User: Which surface does this nanobody cover on its target, a small nuclear ribonucleoprotein from Nitrososphaeria?

Target: MSSPNNQSTNILHGSLNKDILLKLKGKRTIKGKLKSFDQYMNLTLENATEIFEGDKTQEMGEIFIKGENIVIIATD

Starting nanobody: DVQLVESGGGLVQPGGSLRLSCAYSGSISGIVSMDWYRQAPGKERELVAGIDIGNSDYADSTNYADSVKGRFTISRDSAKNTVYLQMNSLKPEDTAVYYCNALLYLRGRVTNYWGQGTQVTVSS

Model: It covers a face made mostly of strands. CDR1 and CDR2 meet target Lys23 and Lys27, CDR2 also lies on target Ile72 and Ile73, and CDR3 covers the patch around target Leu21 and Asp76. Numbering is sequential along each chain, without an antibody scheme. All structures and binding effects here are computed, and none is measured.

User: What does L103F+Y105R+R107Y do in CDR3?

Model: Predicted affinity is far lower than for the starting design, our template, and the candidate has no reliable pose. Binder Tyr105 normally rests on a broad patch including target Ile20, Leu21 and Ala74. Arginine may suit that largely nonpolar surface poorly, but the three substitutions cannot be separated.

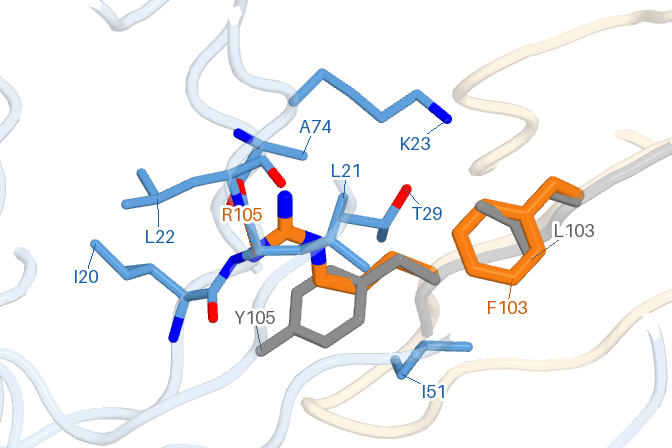
Y105R and L103F are overlaid on the template's pose near target Leu21, Lys23 and Ala74, with old side chains gray, new ones orange and target residues blue. The close-ups each come from a single predicted structure, whose polar contacts are dashed; the description keeps to bonds found in a majority of the models.

User: And I53W+N112L?

Model: The calculation disfavors it. In CDR2, Trp53 only grazes target Ile72, as isoleucine does, while Leu112 in CDR3 comes just within reach of target Asp55. The salt bridge from binder Asp52 to target Lys27 disappears, which may outweigh some new CDR1 packing.

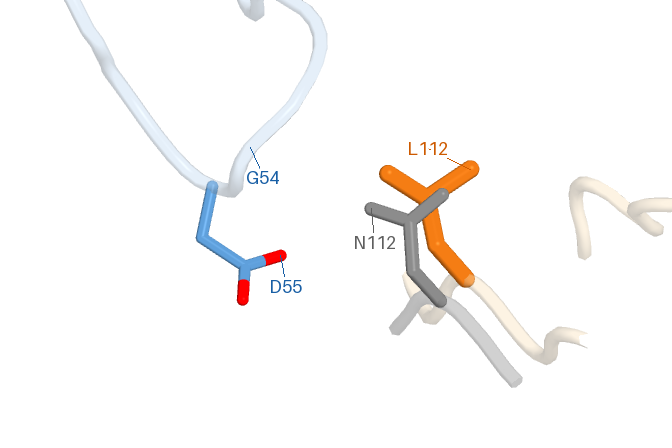
N112L is shown with target Gly54 and Asp55.

User: What about Y58F in CDR2?

Model: Predicted binding is greatly improved, and this becomes the template. Binder Tyr58 touches target Ile72 and Ile73; phenylalanine keeps both and adds Met41, Ile70 and Val71. Binder Asn55 also gains a hydrogen bond to the target's Ile73 backbone. Burying a hydroxyl without a partner is costly, so removing it probably lets the ring settle into this hydrophobic patch.

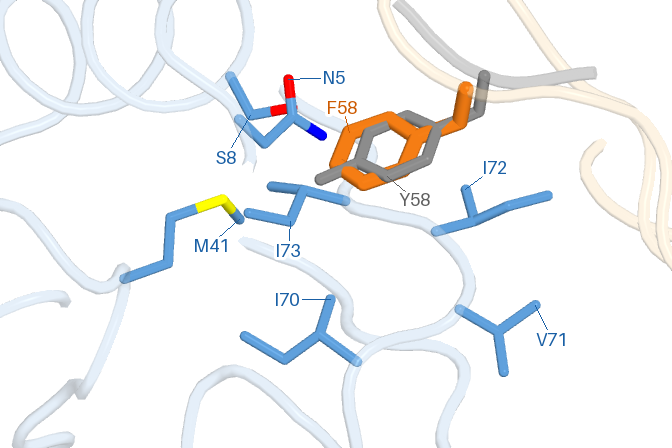
Y58F is shown with target Met41 and Ile70 through Ile73.

User: How does L106D fare?

Model: Predicted binding is essentially unchanged, so the template stays. Leu106 in CDR3 hardly meets target Asp76, and aspartate puts a like charge near it. Any repulsion seems mild or offset.

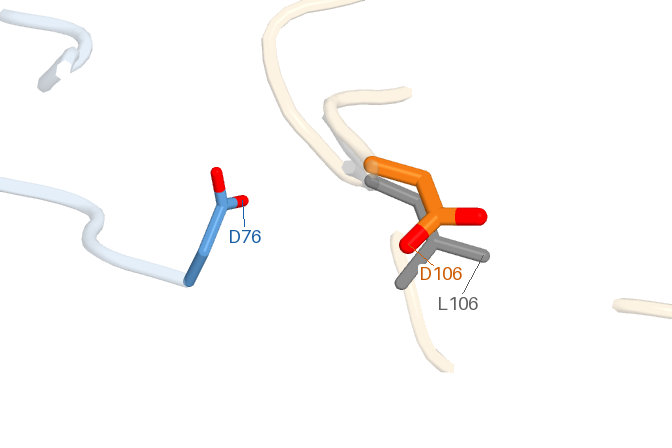
L106D appears beside target Asp76.

User: What happens with D52F+S56Y+L103E?

Model: It is predicted to weaken binding greatly. Binder Phe52 retains packing but gives up the salt bridge to target Lys23. Binder Glu103 supplies another, and Tyr56 reaches target Gln7, Ile11 and Thr75. However, CDR1 loses both the Ser33 hydrogen bond to target Lys23 and the Asp35 salt bridge to target Lys27. The new contacts apparently cannot replace that polar network.

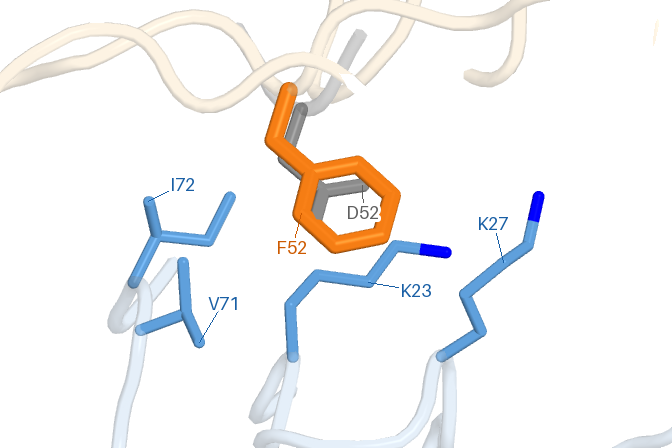
D52F is shown with target Lys23, Lys27, Val71 and Ile72.

User: And D52T+G54N+R107E?

Model: This candidate is strongly disfavored, with no dependable placement on the target. It removes the binder acid paired with target Lys23, adds a side chain near target Ile72, and puts an acid at a position whose backbone bonds to target Asp76. Any of these could contribute.

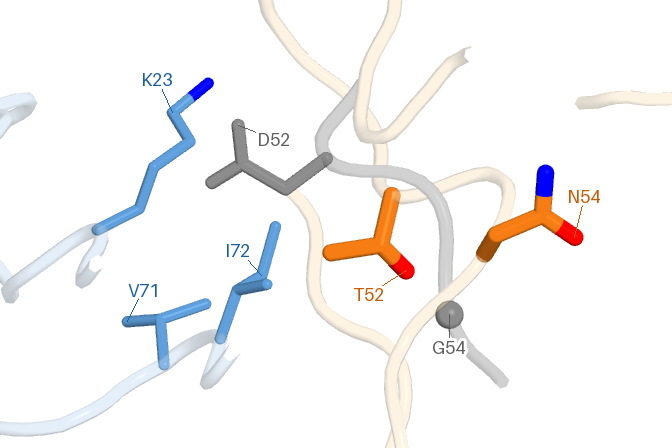
D52T and G54N are shown with target Lys23, Val71 and Ile72.

User: What does D52N+F58I+L106R give?

Model: Much lower predicted affinity. Binder Asn52 offers target Lys23 a hydrogen bond in place of a salt bridge, and binder Ile58 merely brushes target Val71, leaving the ring's broad patch. Binder Arg106, like leucine, scarcely reaches target Asp76. The lost charge and packing are the likely costs.

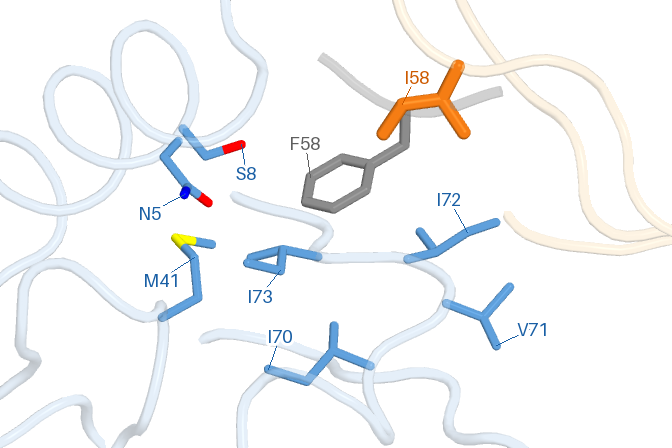
F58I is shown with target Met41 and Ile70 through Ile73.

User: How about S33T+Y105L?

Model: Predicted binding is sharply reduced, and no trustworthy pose emerges. Threonine adds a methyl where binder Ser33 bonds to target Lys23. Leucine lacks both the flat ring of binder Tyr105 and its hydroxyl for bonding to the target's Asp19 backbone. Either substitution could be responsible.

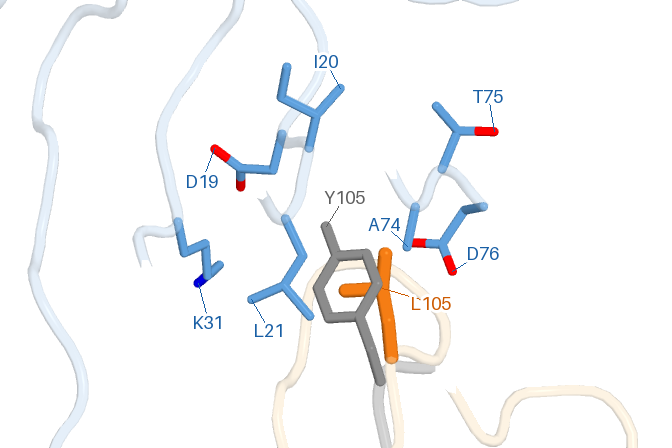
Y105L is shown with target Asp19, Ile20, Leu21 and Ala74.

User: And D52Y+N55S?

Model: The calculation strongly disfavors this pair and cannot place it reliably. Tyrosine cannot reproduce the salt bridge from binder Asp52 to target Lys23, and serine may be too short to replace binder Asn55 against the target's Ile73 backbone.

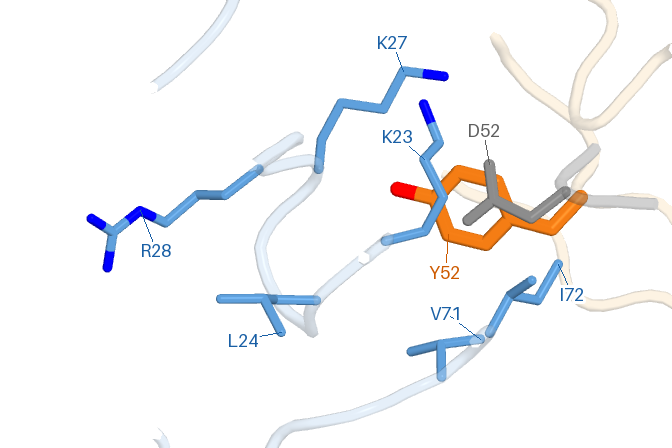
D52Y appears with target Lys23, Lys27, Val71 and Ile72.

User: What does V32I do in CDR1?

Model: Predicted affinity is lower. Binder Val32 lightly touches target Leu21, Lys23 and Ala74. Isoleucine sits more firmly on that leucine, but binder Ser33 loses its hydrogen bond to target Lys23. The extra bulk may shift its neighbor.

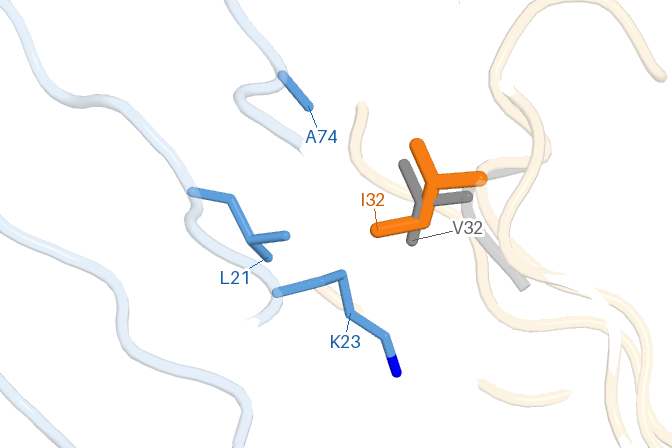
V32I is shown with target Leu21, Lys23 and Ala74.

User: What about D52Q+F58I+V110M?

Model: It is predicted to weaken binding severely, leaving the pose uncertain. The binder loses an acid facing target Lys23 and the ring spanning the patch around target Val71, while its valine against target Ile51 becomes a longer, flexible methionine. Their separate effects are unknown.

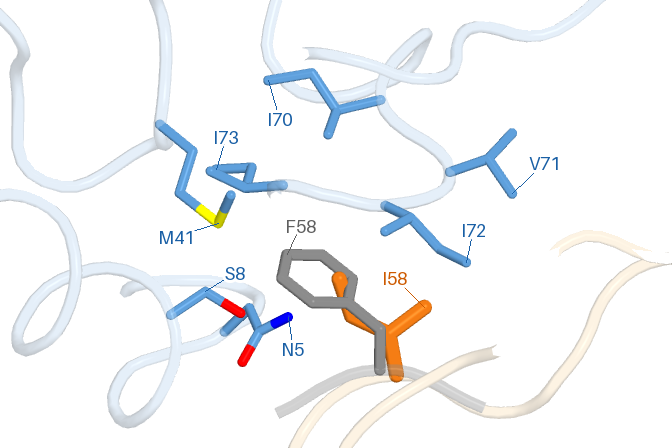
F58I is overlaid on the template's pose near target Met41, Val71 and Ile73.

User: And D35W+F58N+R107K?

Model: Predicted affinity is far lower, without a credible pose. Tryptophan removes the charge that binder Asp35 pairs with target Lys27, and asparagine gives the hydrophobic patch a small polar partner. Both seem more disruptive than lysine at binder position 107, which bonds to target Asp76 through its backbone in the template.

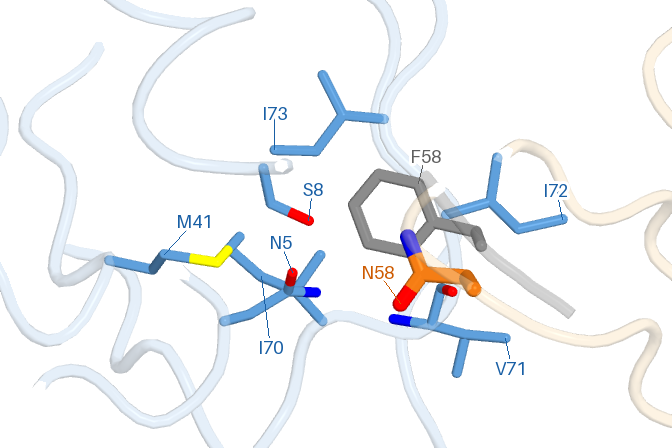
F58N is overlaid on the template's pose near target Met41, Ile70 and Ile72.

User: What does L103F do alone?

Model: Predicted binding stays about the same, and the template keeps leucine. Binder Leu103 skims target Lys23 and Thr29, whereas phenylalanine packs against both and Leu21. Losing the binder's Asp52 salt bridge to target Lys23 and its Asn55 hydrogen bond may cancel that gain. This points toward Y105R or R107Y as the trouble in the first candidate, although the template differs.

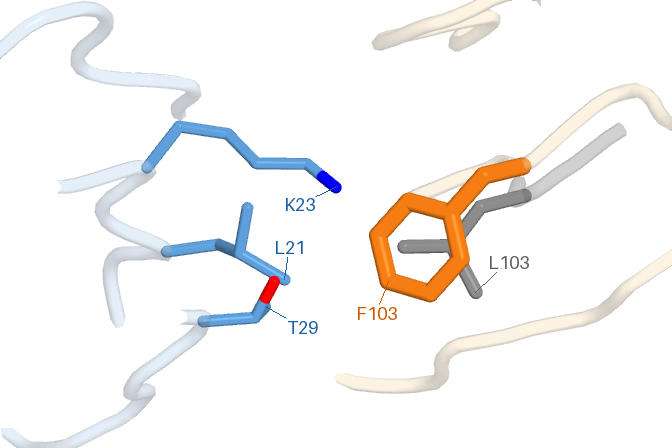
L103F is shown with target Leu21, Lys23 and Thr29.

User: How does I53D+G54A fare?

Model: It is heavily disfavored by the calculation. Both CDR2 positions lose their light touch on target Ile72. Binder Asn55 also loses its hydrogen bond, and binder Phe58 leaves target Ile70 and Val71. These positions may matter mainly by shaping the loop for their neighbors.

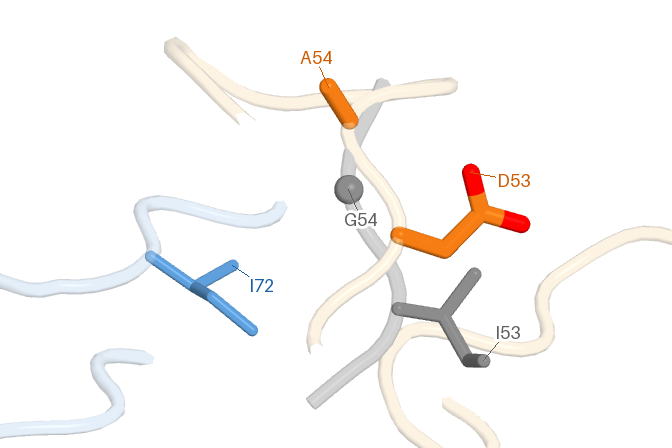
I53D and G54A are shown with target Ile72.

User: What about S56Q+Y105F?

Model: Predicted affinity is higher, and both substitutions enter the template. Binder Phe105 gives up the hydrogen bond to the target's Asp19 backbone but packs against that residue and retains the rest of tyrosine's patch. The ring therefore seems more important than the hydroxyl. Binder Gln56, like serine, has no lasting contact, so the contacts do not reveal which substitution brings the gain.

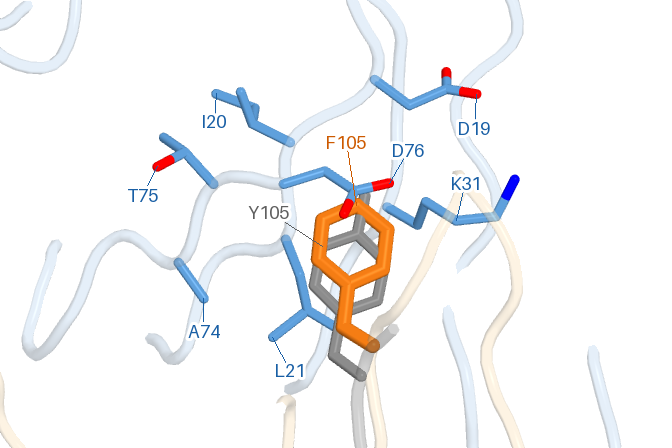
Y105F is shown with target Asp19, Leu21, Lys31 and Ala74.

User: And D52E+D57V+L104R?

Model: This is predicted to strengthen binding and becomes the template. Binder Asp52 bridges target Lys23 and Lys27 in the preceding template; the longer glutamate keeps both bridges and also reaches target Val71. Binder Asp57 touches only target Ser8, while valine adds Gln7 and Ile11 on the helix. Binder position 104 makes no stable contact either way. Extra packing with the bridges preserved is a plausible explanation, though no substitution is isolated.

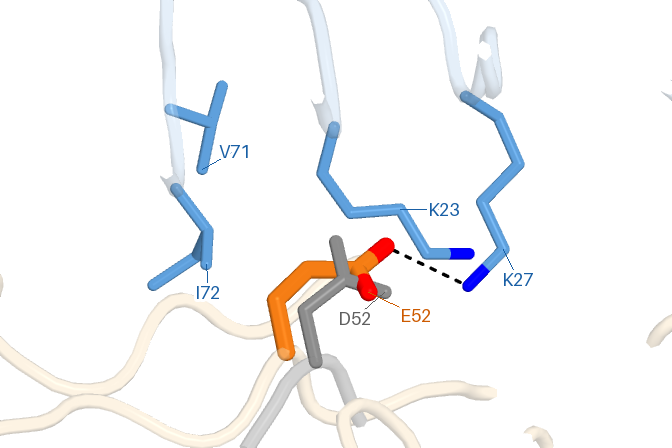
D52E is shown with target Lys23, Lys27, Val71 and Ile72.

User: What does G54T do?

Model: Predicted binding is greatly reduced. Threonine adds only a faint touch on target Ile73 to glycine's on Ile72. Meanwhile, binder Asn55 loses its hydrogen bond, and binder Glu52 and Val57 lose some packing. The loop may need glycine's small size or backbone freedom.

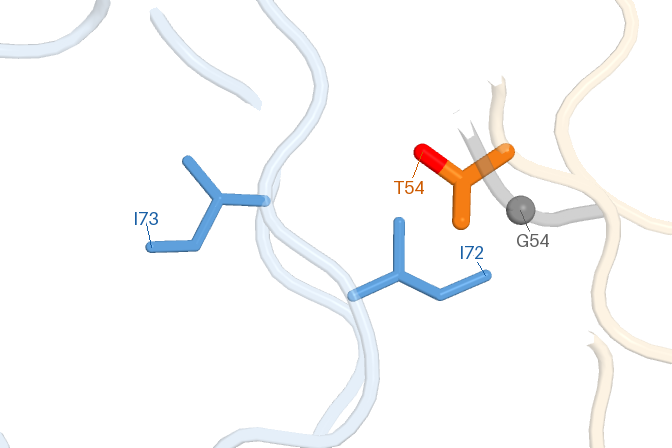
G54T appears with target Ile72 and Ile73.

User: And S33E+G54R?

Model: The calculation strongly disfavors it. Binder Glu33 turns serine's hydrogen bond with target Lys23 into a salt bridge, and binder Arg54 bonds to the target's Thr75 backbone. Yet binder Glu52 loses its bridge to target Lys23, and binder Asp35 its bridge to target Lys27. The new acid may compete for an occupied lysine, or replacing glycine may distort CDR2.

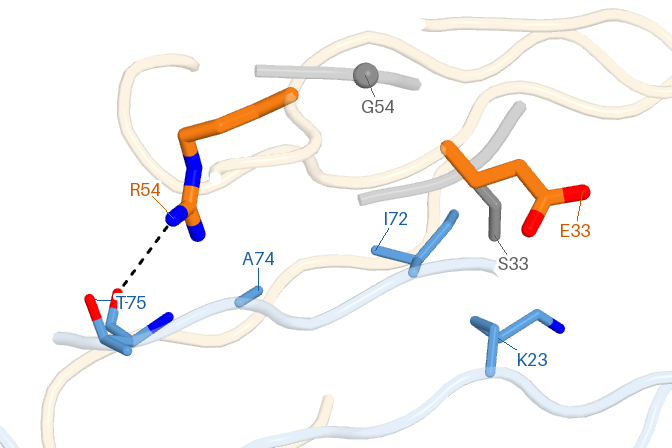
S33E and G54R are shown with target Lys23, Ile72, Ala74 and Thr75.

User: Which design comes out best overall?

Model: The one carrying D52E+S56Q+D57V+Y58F+L104R+Y105F, with far higher predicted affinity than the start and a confidently modelled interface.

Final nanobody: DVQLVESGGGLVQPGGSLRLSCAYSGSISGIVSMDWYRQAPGKERELVAGIEIGNQVFADSTNYADSVKGRFTISRDSAKNTVYLQMNSLKPEDTAVYYCNALRFLRGRVTNYWGQGTQVTVSS

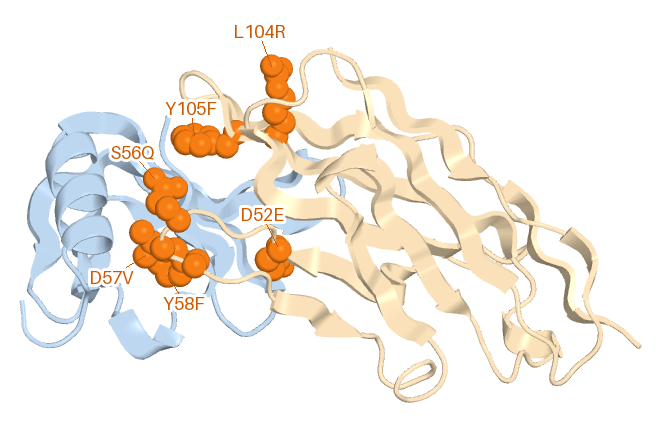
The final complex shows the target in pale blue and the binder in pale orange, with side chains that differ from the start as orange spheres.

User: What does this target want from a binder?

Model: The predictions favor two aromatic anchors and a network around the target's lysines. Binder Phe58 covers target Met41 and Ile70 through Ile73, the clearest gain from a single substitution. Binder Phe105 covers the patch around target Leu21 and Ala74. Acids at binder positions 35 and 52, with Ser33, engage target Lys23 and Lys27.

In support, binder Asn55 bonds to the target's Ile73 backbone, binder Val57 rests on the helix, and the backbone of binder Arg107 and Gly108 holds target Asp76.

The predictions disfavor candidates that remove either ring, neutralize either acid, enlarge binder Val32 or replace binder Gly54, although much of that evidence comes from combined substitutions. Added contacts tend not to help when they displace the existing salt bridges and hydrogen bonds.